# Nanobody variants against a DUF3846 domain-containing protein

The target is a DUF3846 domain-containing protein from Micrococcaceae.

Target sequence: MQAAIIPADRTQPIRFEEITPDLETLQSLAGGDIQLVGLRPYSMNMYLNENGKLEALPANPRATVLCHWSEAIRADDFICGDAIILGPIDDDGEETGLRDVQVDWLRRFEAENSAPAATEQQ

Starting nanobody binder, numbered sequentially rather than by an antibody scheme: EVQLVESGGGLVQPGRSLTLSCAASGFTVDDYFMGWYRQAPGKQRELVAAIAQDYTFYYDSVKGRFTISRDNAKNSIYLQMNSLRPEDTALYYCAALDTRGYGFKYWGQGTQVTVSS

Co-folded model of the target and the binder:
Amino acid sequence: MQAAIIPADRTQPIRFEEITPDLETLQSLAGGDIQLVGLRPYSMNMYLNENGKLEALPANPRATVLCHWSEAIRADDFICGDAIILGPIDDDGEETGLRDVQVDWLRRFEAENSAPAATEQQ
Amino acid sequence: EVQLVESGGGLVQPGRSLTLSCAASGFTVDDYFMGWYRQAPGKQRELVAAIAQDYTFYYDSVKGRFTISRDNAKNSIYLQMNSLRPEDTALYYCAALDTRGYGFKYWGQGTQVTVSS
């Protein structure tokens, strides 16, 4: 099923990959035991390393913005490590992939969030 | 010691403009995720705009009207707010997230923006 990978490294773009969303795959992508955070306004779910702060994984600004816009975490909280985005859990408790509308939204999110003008250095 | 000091808030009529400033000390703004958040009475703080190196982020309700910028020489960030609306009325906070290691979030004291006819 279709997933998005949002690296914590800000120099790497959001990737879109076909994955099998079993626990082993999600743990491998997140780099450890996983936590789920709901992005309800966007009909998406985010998976991340539940021990990311304890393991001193780098903060993930893009994932943090998505969580804050979703009000999924407190404004003084933040996301660490790589994030994996899937669709909502269905009525049977099964993972769903991203639909084209969600993929398009994430591509616009990345493309539209470039600095509109360079800050001059002195 | 990390400090963030906001300024530039005020009372303005709808359709007018304001520029908010946030002067930072104790760290380099270019190295951090920097953001403007706002809090209306009875609501939670919401992210309005953010800047991290070559990325900027804007909440949909302010896109096209607000611009975040960074001046590394002054170690400051700014929020240019154009076409202000009554729903933009809030206490505006500058925030910094340390993206290296045990990230911790720092907040300024806030500057009030009131948009009223």
């Amino acid at each position: 099923m279709q997933a998005a990978i949002i690296p914590a490294d800000r120099t790497q773009p959001i990737r879109f990959e076909e994955i099998t969303p079993d626990l082993e795959t999600l743990q491998s992508l997140a780099g450890g035991d996983i936590q789920l955070v709901g992005l309800r306004p966007y009909s998406m779910n985010m998976y991340l390393n539940e021990n990311g702060k304890l393991e001193a994984l780098p903060a993930n600004p893009r994932a943090t913005v998505l969580c804050h816009w979703s009000e999924a975490i407190r404004a003084d909280d933040f996301i660490c490590g790589d994030a994996i985005i899937l669709g909502p859990i269905d009525d049977d408790g099964e993972e769903t992939g991203l639909r084209d509308v969600q993929v398009d939204w994430l591509r616009r999110f990345e493309a539209e969030n470039s600095a509109p003008a360079a800050t001059e250095q002195q | 010691e990390v400090q963030l000091v906001e300024s530039g808030g005020g009372l303005v009529q709808p359709g007018r403009s304001l520029t908010l400033s946030c002067a930072a000390s104790g760290f380099t703004v270019d190295d951090y995720f920097m953001g403007w958040y706002r809090q209306a009475p009875g609501k939670q703080r919401e992210l309005v705009a953010a800047i991290a190196q070559d990325y900027t982020f804007y909440y949909d309700s302010v896109k096209g009207r607000f611009t975040i910028s960074r001046d590394n020489a002054k170690n400051s960030i700014y929020l240019q707010m154009n076409s202000l609306r009554p729903e933009d009325t809030a206490l505006y906070y500058c925030a910094a997230l340390d993206t290296r290691g045990y990230g911790f979030k720092y907040w300024g004291q806030g500057t009030q923006v009131t948009v009223s006819s």

Every structure and every shift in binding described here is a computed prediction, not a measurement.

## CDR2 and CDR3 against the target's helices and loops

Would changing the binder's tyrosine 59 to methionine strengthen its predicted grip?

Result: No, it is predicted to weaken the grip. Tyr59, in CDR2, rests against Trp69 on a target helix. With methionine, the binder cannot be placed reliably, so the value of pairing two aromatic rings is only an inference. The starting design remains the template, the best design so far, on which each change is made.

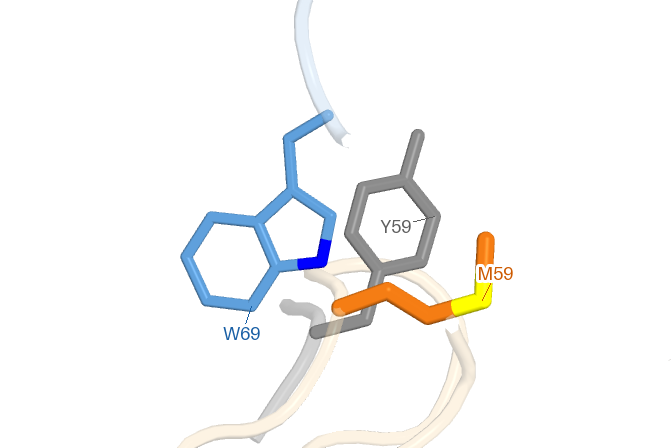
Binder tyrosine 59 to methionine beside target Trp69, with the old side chain gray, the new one orange and the target blue. Here and below, any dashes link polar atoms that lie close in one sampled model; some don't hold up in repeat predictions, and the text doesn't count them.

Is there any predicted binding penalty from changing the binder's phenylalanine 57 to leucine?

Result: Yes, a large penalty is predicted, and the template stays. Phe57, in CDR2, nestles among the target's helical residues Arg62, Val65, Trp69, Phe109 and Asn113. The leucine design yields no dependable binding arrangement. Leucine is hydrophobic too, but probably lacks the broad, flat surface needed to span this site.

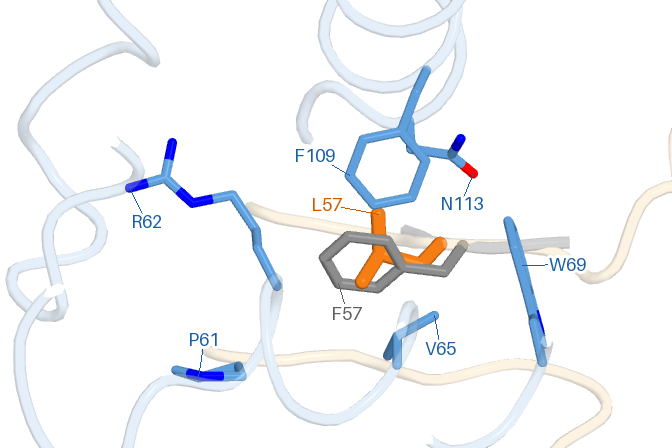
Binder phenylalanine 57 to leucine, with target Pro61, Arg62, Val65, Trp69, Phe109 and Asn113.

Could changing the binder's glycine 103 to aspartate boost its modelled affinity?

Result: No, modelled binding stays about level, so glycine remains. Gly103, in CDR3, only grazes the target's Phe78, and aspartate finds no lasting partner. Elsewhere, binder Tyr55 gains contact with target Ser114, to no evident benefit.

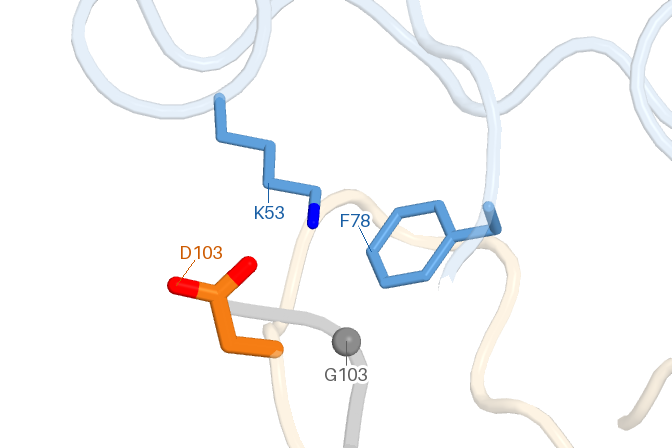
Binder glycine 103 to aspartate near target Lys53 and Phe78, with the old binder laid onto the new pose.

Would changing the binder's tyrosine 55 to methionine tighten its predicted hold?

Result: Yes, predicted binding strengthens, and this design becomes the template. Tyr55, in CDR2, hydrogen-bonds to the backbone of target Arg10 and leans on target Arg62. Methionine gives up the bond but lies against the target's Arg10, Pro61 and Arg62, while binder Trp107 loses contact with target Asp76. A flexible, nonpolar chain may fit better along the proline ring and the arginines' hydrocarbon stems.

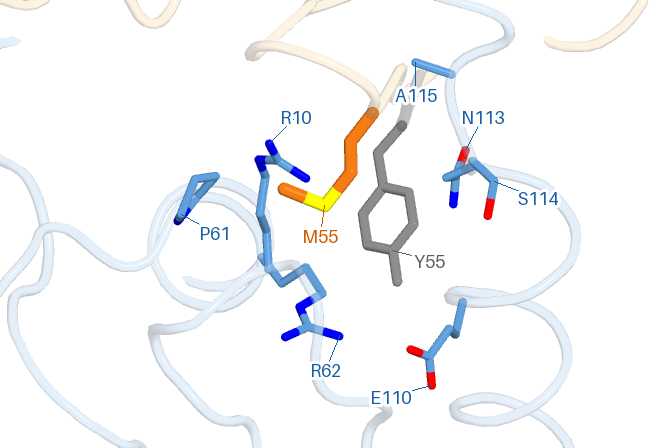
Binder tyrosine 55 to methionine, with target residues including Arg10, Pro61 and Arg62.

Does changing the binder's aspartate 98 to alanine carry a predicted penalty?

Result: None is predicted, and no bonus either. Asp98, in CDR3, has no persistent contact with the target, and alanine merely brushes the target's Ala59 and Phe78. Such light contact apparently adds little on this template, which keeps its aspartate.

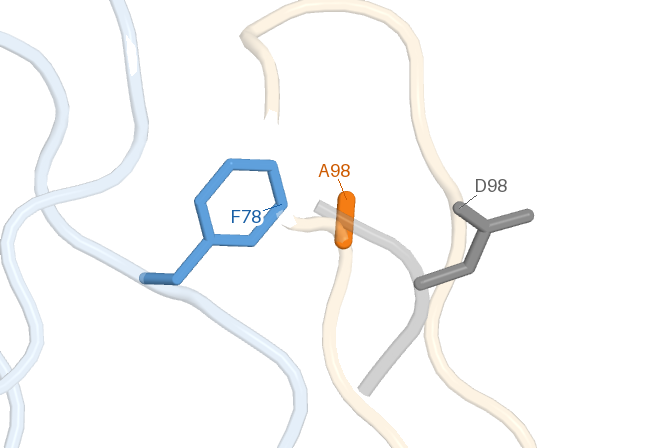
Binder aspartate 98 to alanine beside target Phe78.

Could changing the binder's methionine 55 to isoleucine raise its expected affinity?

Result: No, binding is expected to fall, so Met55 stays. Isoleucine keeps contact with target Arg10 and reaches target Asn113, but lets go of the target's Pro61 and Arg62. Binder Phe57 also parts from target Trp69, although binder Lys63 settles against target Glu112. Shorter and branched near the backbone, isoleucine probably cannot follow the surface as methionine does.

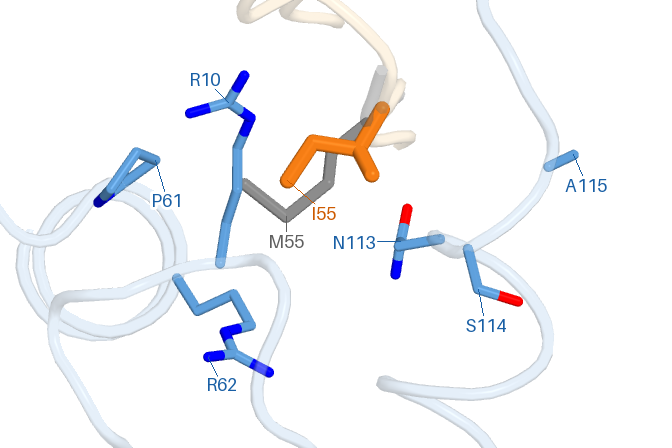
Binder methionine 55 to isoleucine, with target residues including Arg10, Pro61, Arg62 and Asn113.

Would changing the binder's tyrosine 58 to glutamate strengthen the modelled grip?

Result: No, the modelled grip weakens, and tyrosine is kept. Both residues at this CDR2 position hydrogen-bond through their backbone to target Asn113, and the glutamate design adds contact between binder Phe33 and target Thr64. These contacts do not explain the loss.

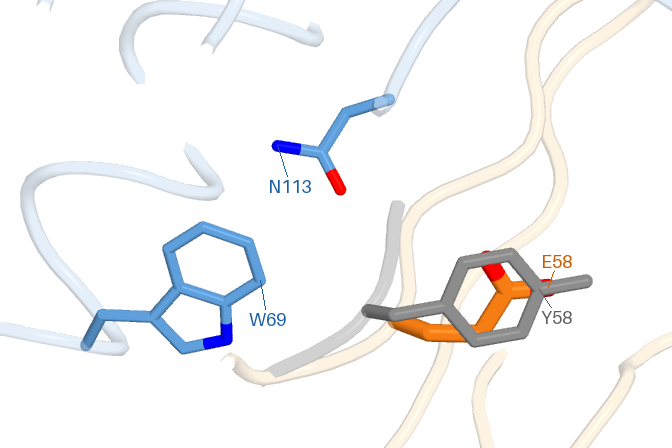
Binder tyrosine 58 to glutamate near target Trp69 and Asn113.

Is a binding penalty expected from changing the binder's tyrosine 59 to alanine?

Result: Yes, a penalty is expected, and the template stands. Alanine hardly reaches target Trp69, against which the tyrosine ring rests, and neighbouring binder Tyr58 loses its backbone hydrogen bond to target Asn113. Together with the methionine design, this suggests that the ring helps seat this stretch of CDR2.

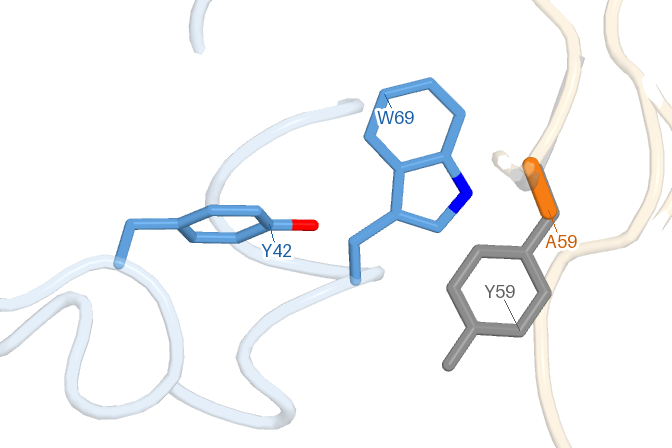
Binder tyrosine 59 to alanine, with target Tyr42 and Trp69.

## Across the three CDRs

Could changing the binder's glycine 101 to asparagine boost predicted binding?

Result: No, predicted binding stays level, and the change is dropped. Neither residue at this CDR3 position holds steadily to the target. Binder Lys63 and Tyr102 gain contact with target Glu112 and Ala56, respectively, while binder Tyr58 loses its backbone bond to target Asn113. These shifts may offset one another or simply matter little.

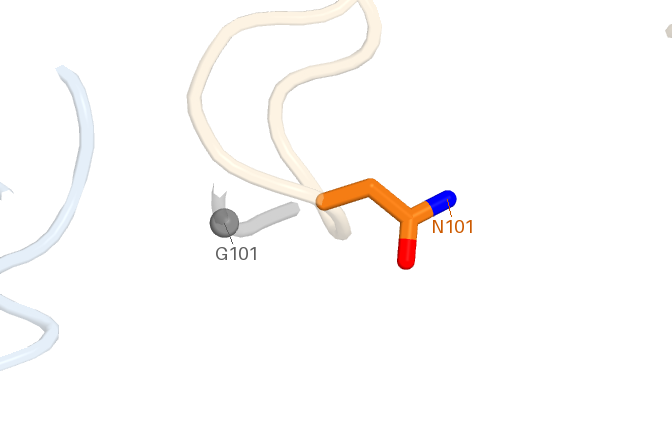
Binder glycine 101 to asparagine, with no target residue close enough to draw.

Would changing the binder's isoleucine 51 to histidine firm up its computed grip?

Result: No, computed binding stays roughly where it was, and Ile51 remains. Although the position belongs to CDR2, neither side chain consistently meets the target, which probably explains why such different chemistry is tolerated.

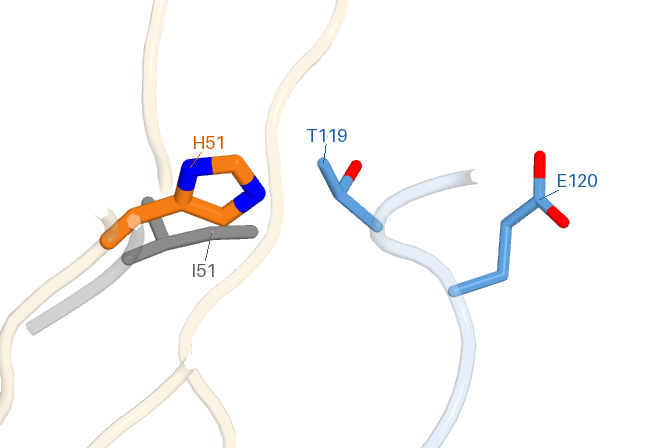
Binder isoleucine 51 to histidine, with target Thr119 and Glu120.

Is there any predicted cost to changing the binder's phenylalanine 33 to arginine?

Result: Yes, the predicted cost is large, and the template is unchanged. Phe33, in CDR1, covers the target's Pro61 and Val65, a nonpolar patch on a helix. The arginine design has no trustworthy placement from which to read contacts. A plausible reason is that a positive charge suits this patch poorly, especially beside target Arg62.

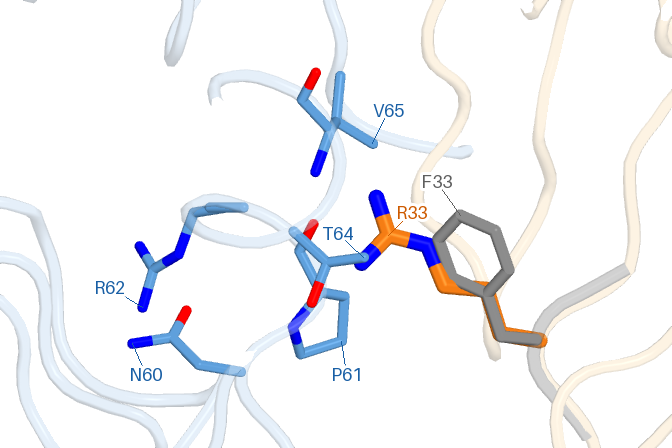
Binder phenylalanine 33 to arginine, laid onto the earlier design's pose, with target Asn60, Pro61, Arg62, Thr64 and Val65.

Could changing the binder's tyrosine 58 to tryptophan improve its modelled affinity?

Result: No, it reduces modelled binding, so Tyr58 stays. The backbone hydrogen bond to target Asn113 disappears, and tryptophan only skims the target's Trp69, Glu112 and Asn113. The binder's framework Leu47 also loses its backbone bond to target Trp69. Since glutamate keeps the Asn113 bond and still fares worse, the tyrosine side chain itself may help shape this region.

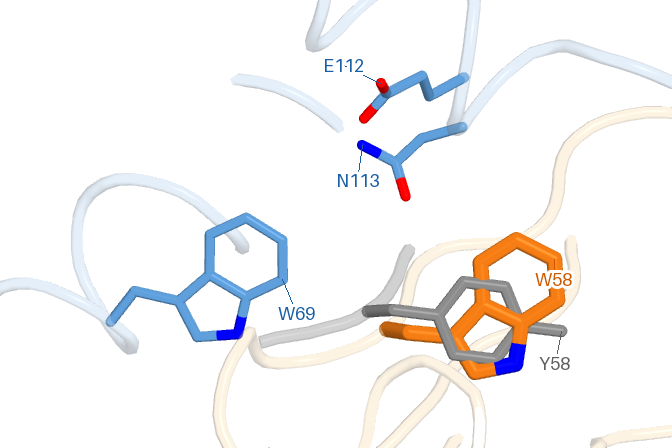
Binder tyrosine 58 to tryptophan near target Trp69, Glu112 and Asn113.

## The target's Asp76 loop and the surface facing CDR2

Would changing the binder's lysine 105 to threonine strengthen its predicted grip?

Result: Yes, it strengthens predicted binding, and Thr105 joins Met55 in the template. Lys105, in CDR3, hydrogen-bonds to the backbone of target Ala75 and lies against target Asp76. Threonine still rests on Asp76 but bonds to that residue's backbone instead. A short polar side chain may hold this loop while giving up less freedom of movement than lysine.

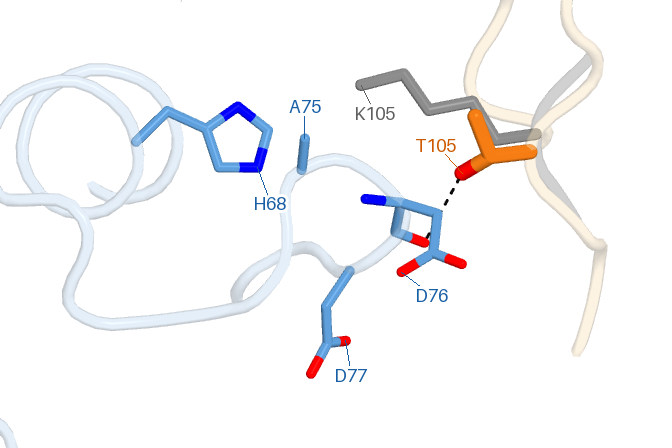
Binder lysine 105 to threonine, with target His68, Ala75, Asp76 and Asp77.

Does changing the binder's aspartate 54 to methionine bring a computed binding penalty?

Result: Yes, computed binding suffers, and aspartate is retained. In the template, Asp54 of CDR2 forms a salt bridge with target Arg10. Methionine cannot pair with that charge and rests on target Pro116 instead, apparently too little to compensate.

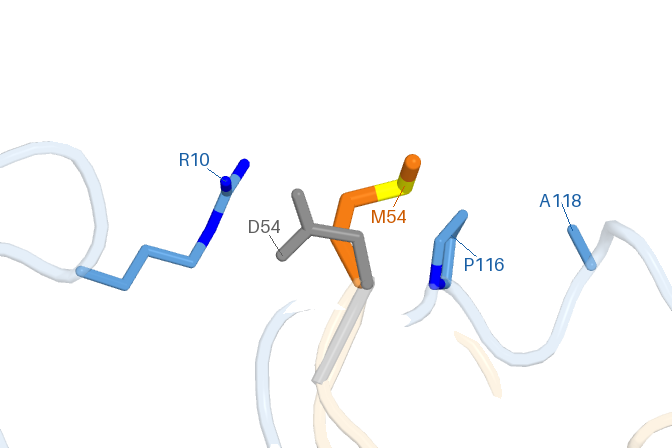
Binder aspartate 54 to methionine, with target Arg10, Pro116 and Ala118.

Could changing the binder's threonine 105 to arginine boost its expected affinity?

Result: No, it is expected to reduce binding, so Thr105 stays. Threonine's bond to the target's Asp76 backbone gives way to glancing contacts with target Thr64, His68 and Ala75 through Phe78. Binder Thr99 also loses contact with target Phe78. Although the loop is acidic, both arginine and lysine trail threonine, suggesting that a compact fit matters more here than opposite charge.

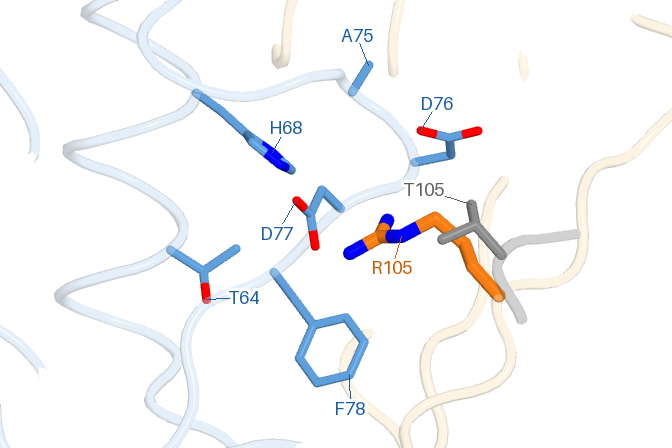
Binder threonine 105 to arginine, with target Thr64, His68 and Ala75 through Phe78.

Would changing the binder's phenylalanine 57 to tyrosine tighten the modelled hold?

Result: No, the modelled hold weakens, and Phe57 remains. Tyrosine still meets the target's Pro61, Arg62, Val65 and Asn113, but loses its Trp69 and Phe109. Binder Met55 slips off target Pro61 and Arg62, and the backbone bond between binder Thr56 and target Asn113 breaks. The added hydroxyl probably displaces the ring in a site that also seems poorly matched to leucine.

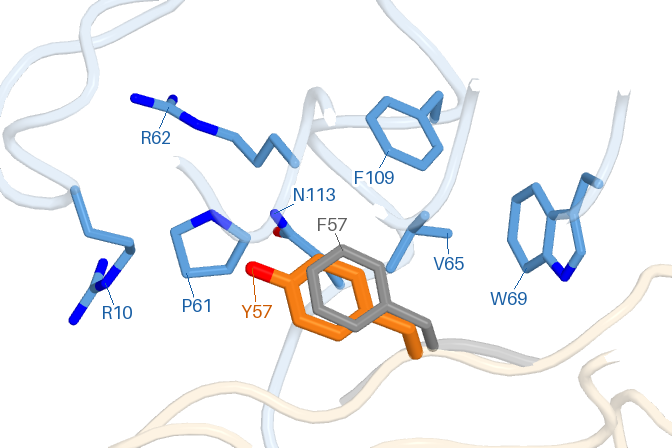
Binder phenylalanine 57 to tyrosine, with target residues including Val65, Trp69, Phe109 and Asn113.

Is there any predicted penalty from changing the binder's aspartate 98 to alanine on the current template?

Result: None; it is a predicted bonus, and the change is kept. Where Asp98 only grazes target Phe78, alanine sits against the ring. Binder Thr99 trades its packing against target Ala59 and Phe78 for a backbone-to-backbone hydrogen bond with Ala59, and binder Arg100 bonds to the backbone of target Ala56. At target Asn113, binder Met55 gains contact while binder Thr56 loses its backbone bond.

Removing a charge beside an aromatic ring may let CDR3 settle differently. The same change is neutral when the binder carries Lys105, so its benefit appears to depend on Thr105, the only difference between the two templates.

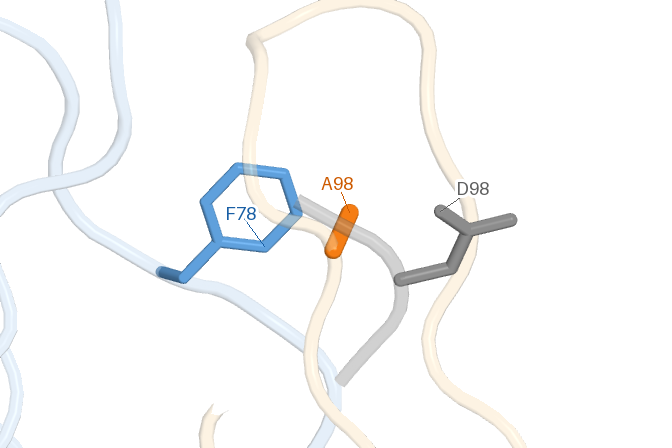
Binder aspartate 98 to alanine, shown with target Phe78.

## The whole interface

The best design carries tyrosine 55 to methionine, aspartate 98 to alanine and lysine 105 to threonine. It is predicted to bind far better than the start, and its interface is modelled with confidence.

Final binder sequence: EVQLVESGGGLVQPGRSLTLSCAASGFTVDDYFMGWYRQAPGKQRELVAAIAQDMTFYYDSVKGRFTISRDNAKNSIYLQMNSLRPEDTALYYCAALATRGYGFTYWGQGTQVTVSS

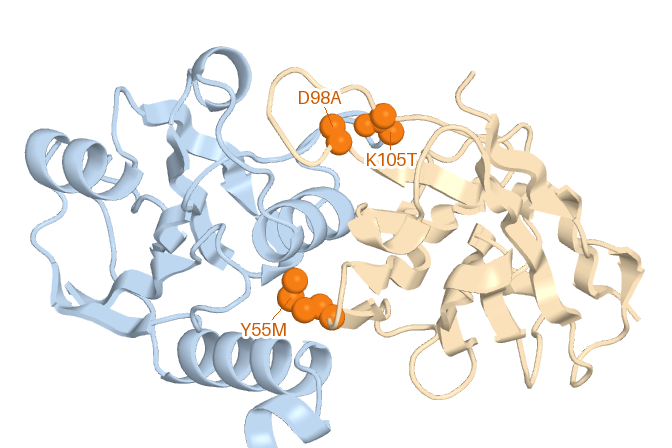
The final complex, with the target pale blue, the binder pale orange and side chains that differ from the start as orange spheres.

What does this target want from a binder?

The predictions favor aromatic side chains against the target's helices: binder Phe33 over target Pro61 and Val65, binder Phe57 reaching target Trp69 and Phe109, and binder Tyr59 beside that same tryptophan. They also favor keeping binder Tyr58, though its contacts do not show why. The binder's framework Tyr37, Leu47, Lys63 and Trp107 add contacts, but no design varies them.

Around target Arg10, the predictions favor a negative charge at binder position 54 and flexible, nonpolar methionine at 55. Along the target's loop from Ala75 to Phe78, they favor small binder residues: threonine at 105 to bond with the backbone and, in its company, alanine at 98.

The changes to avoid most in the binder are arginine at 33 and leucine at 57. Predicted binding also falls with methionine at 54, isoleucine in place of Met55, tyrosine at 57, glutamate or tryptophan at 58, methionine or alanine at 59, and a long, positively charged side chain at 105.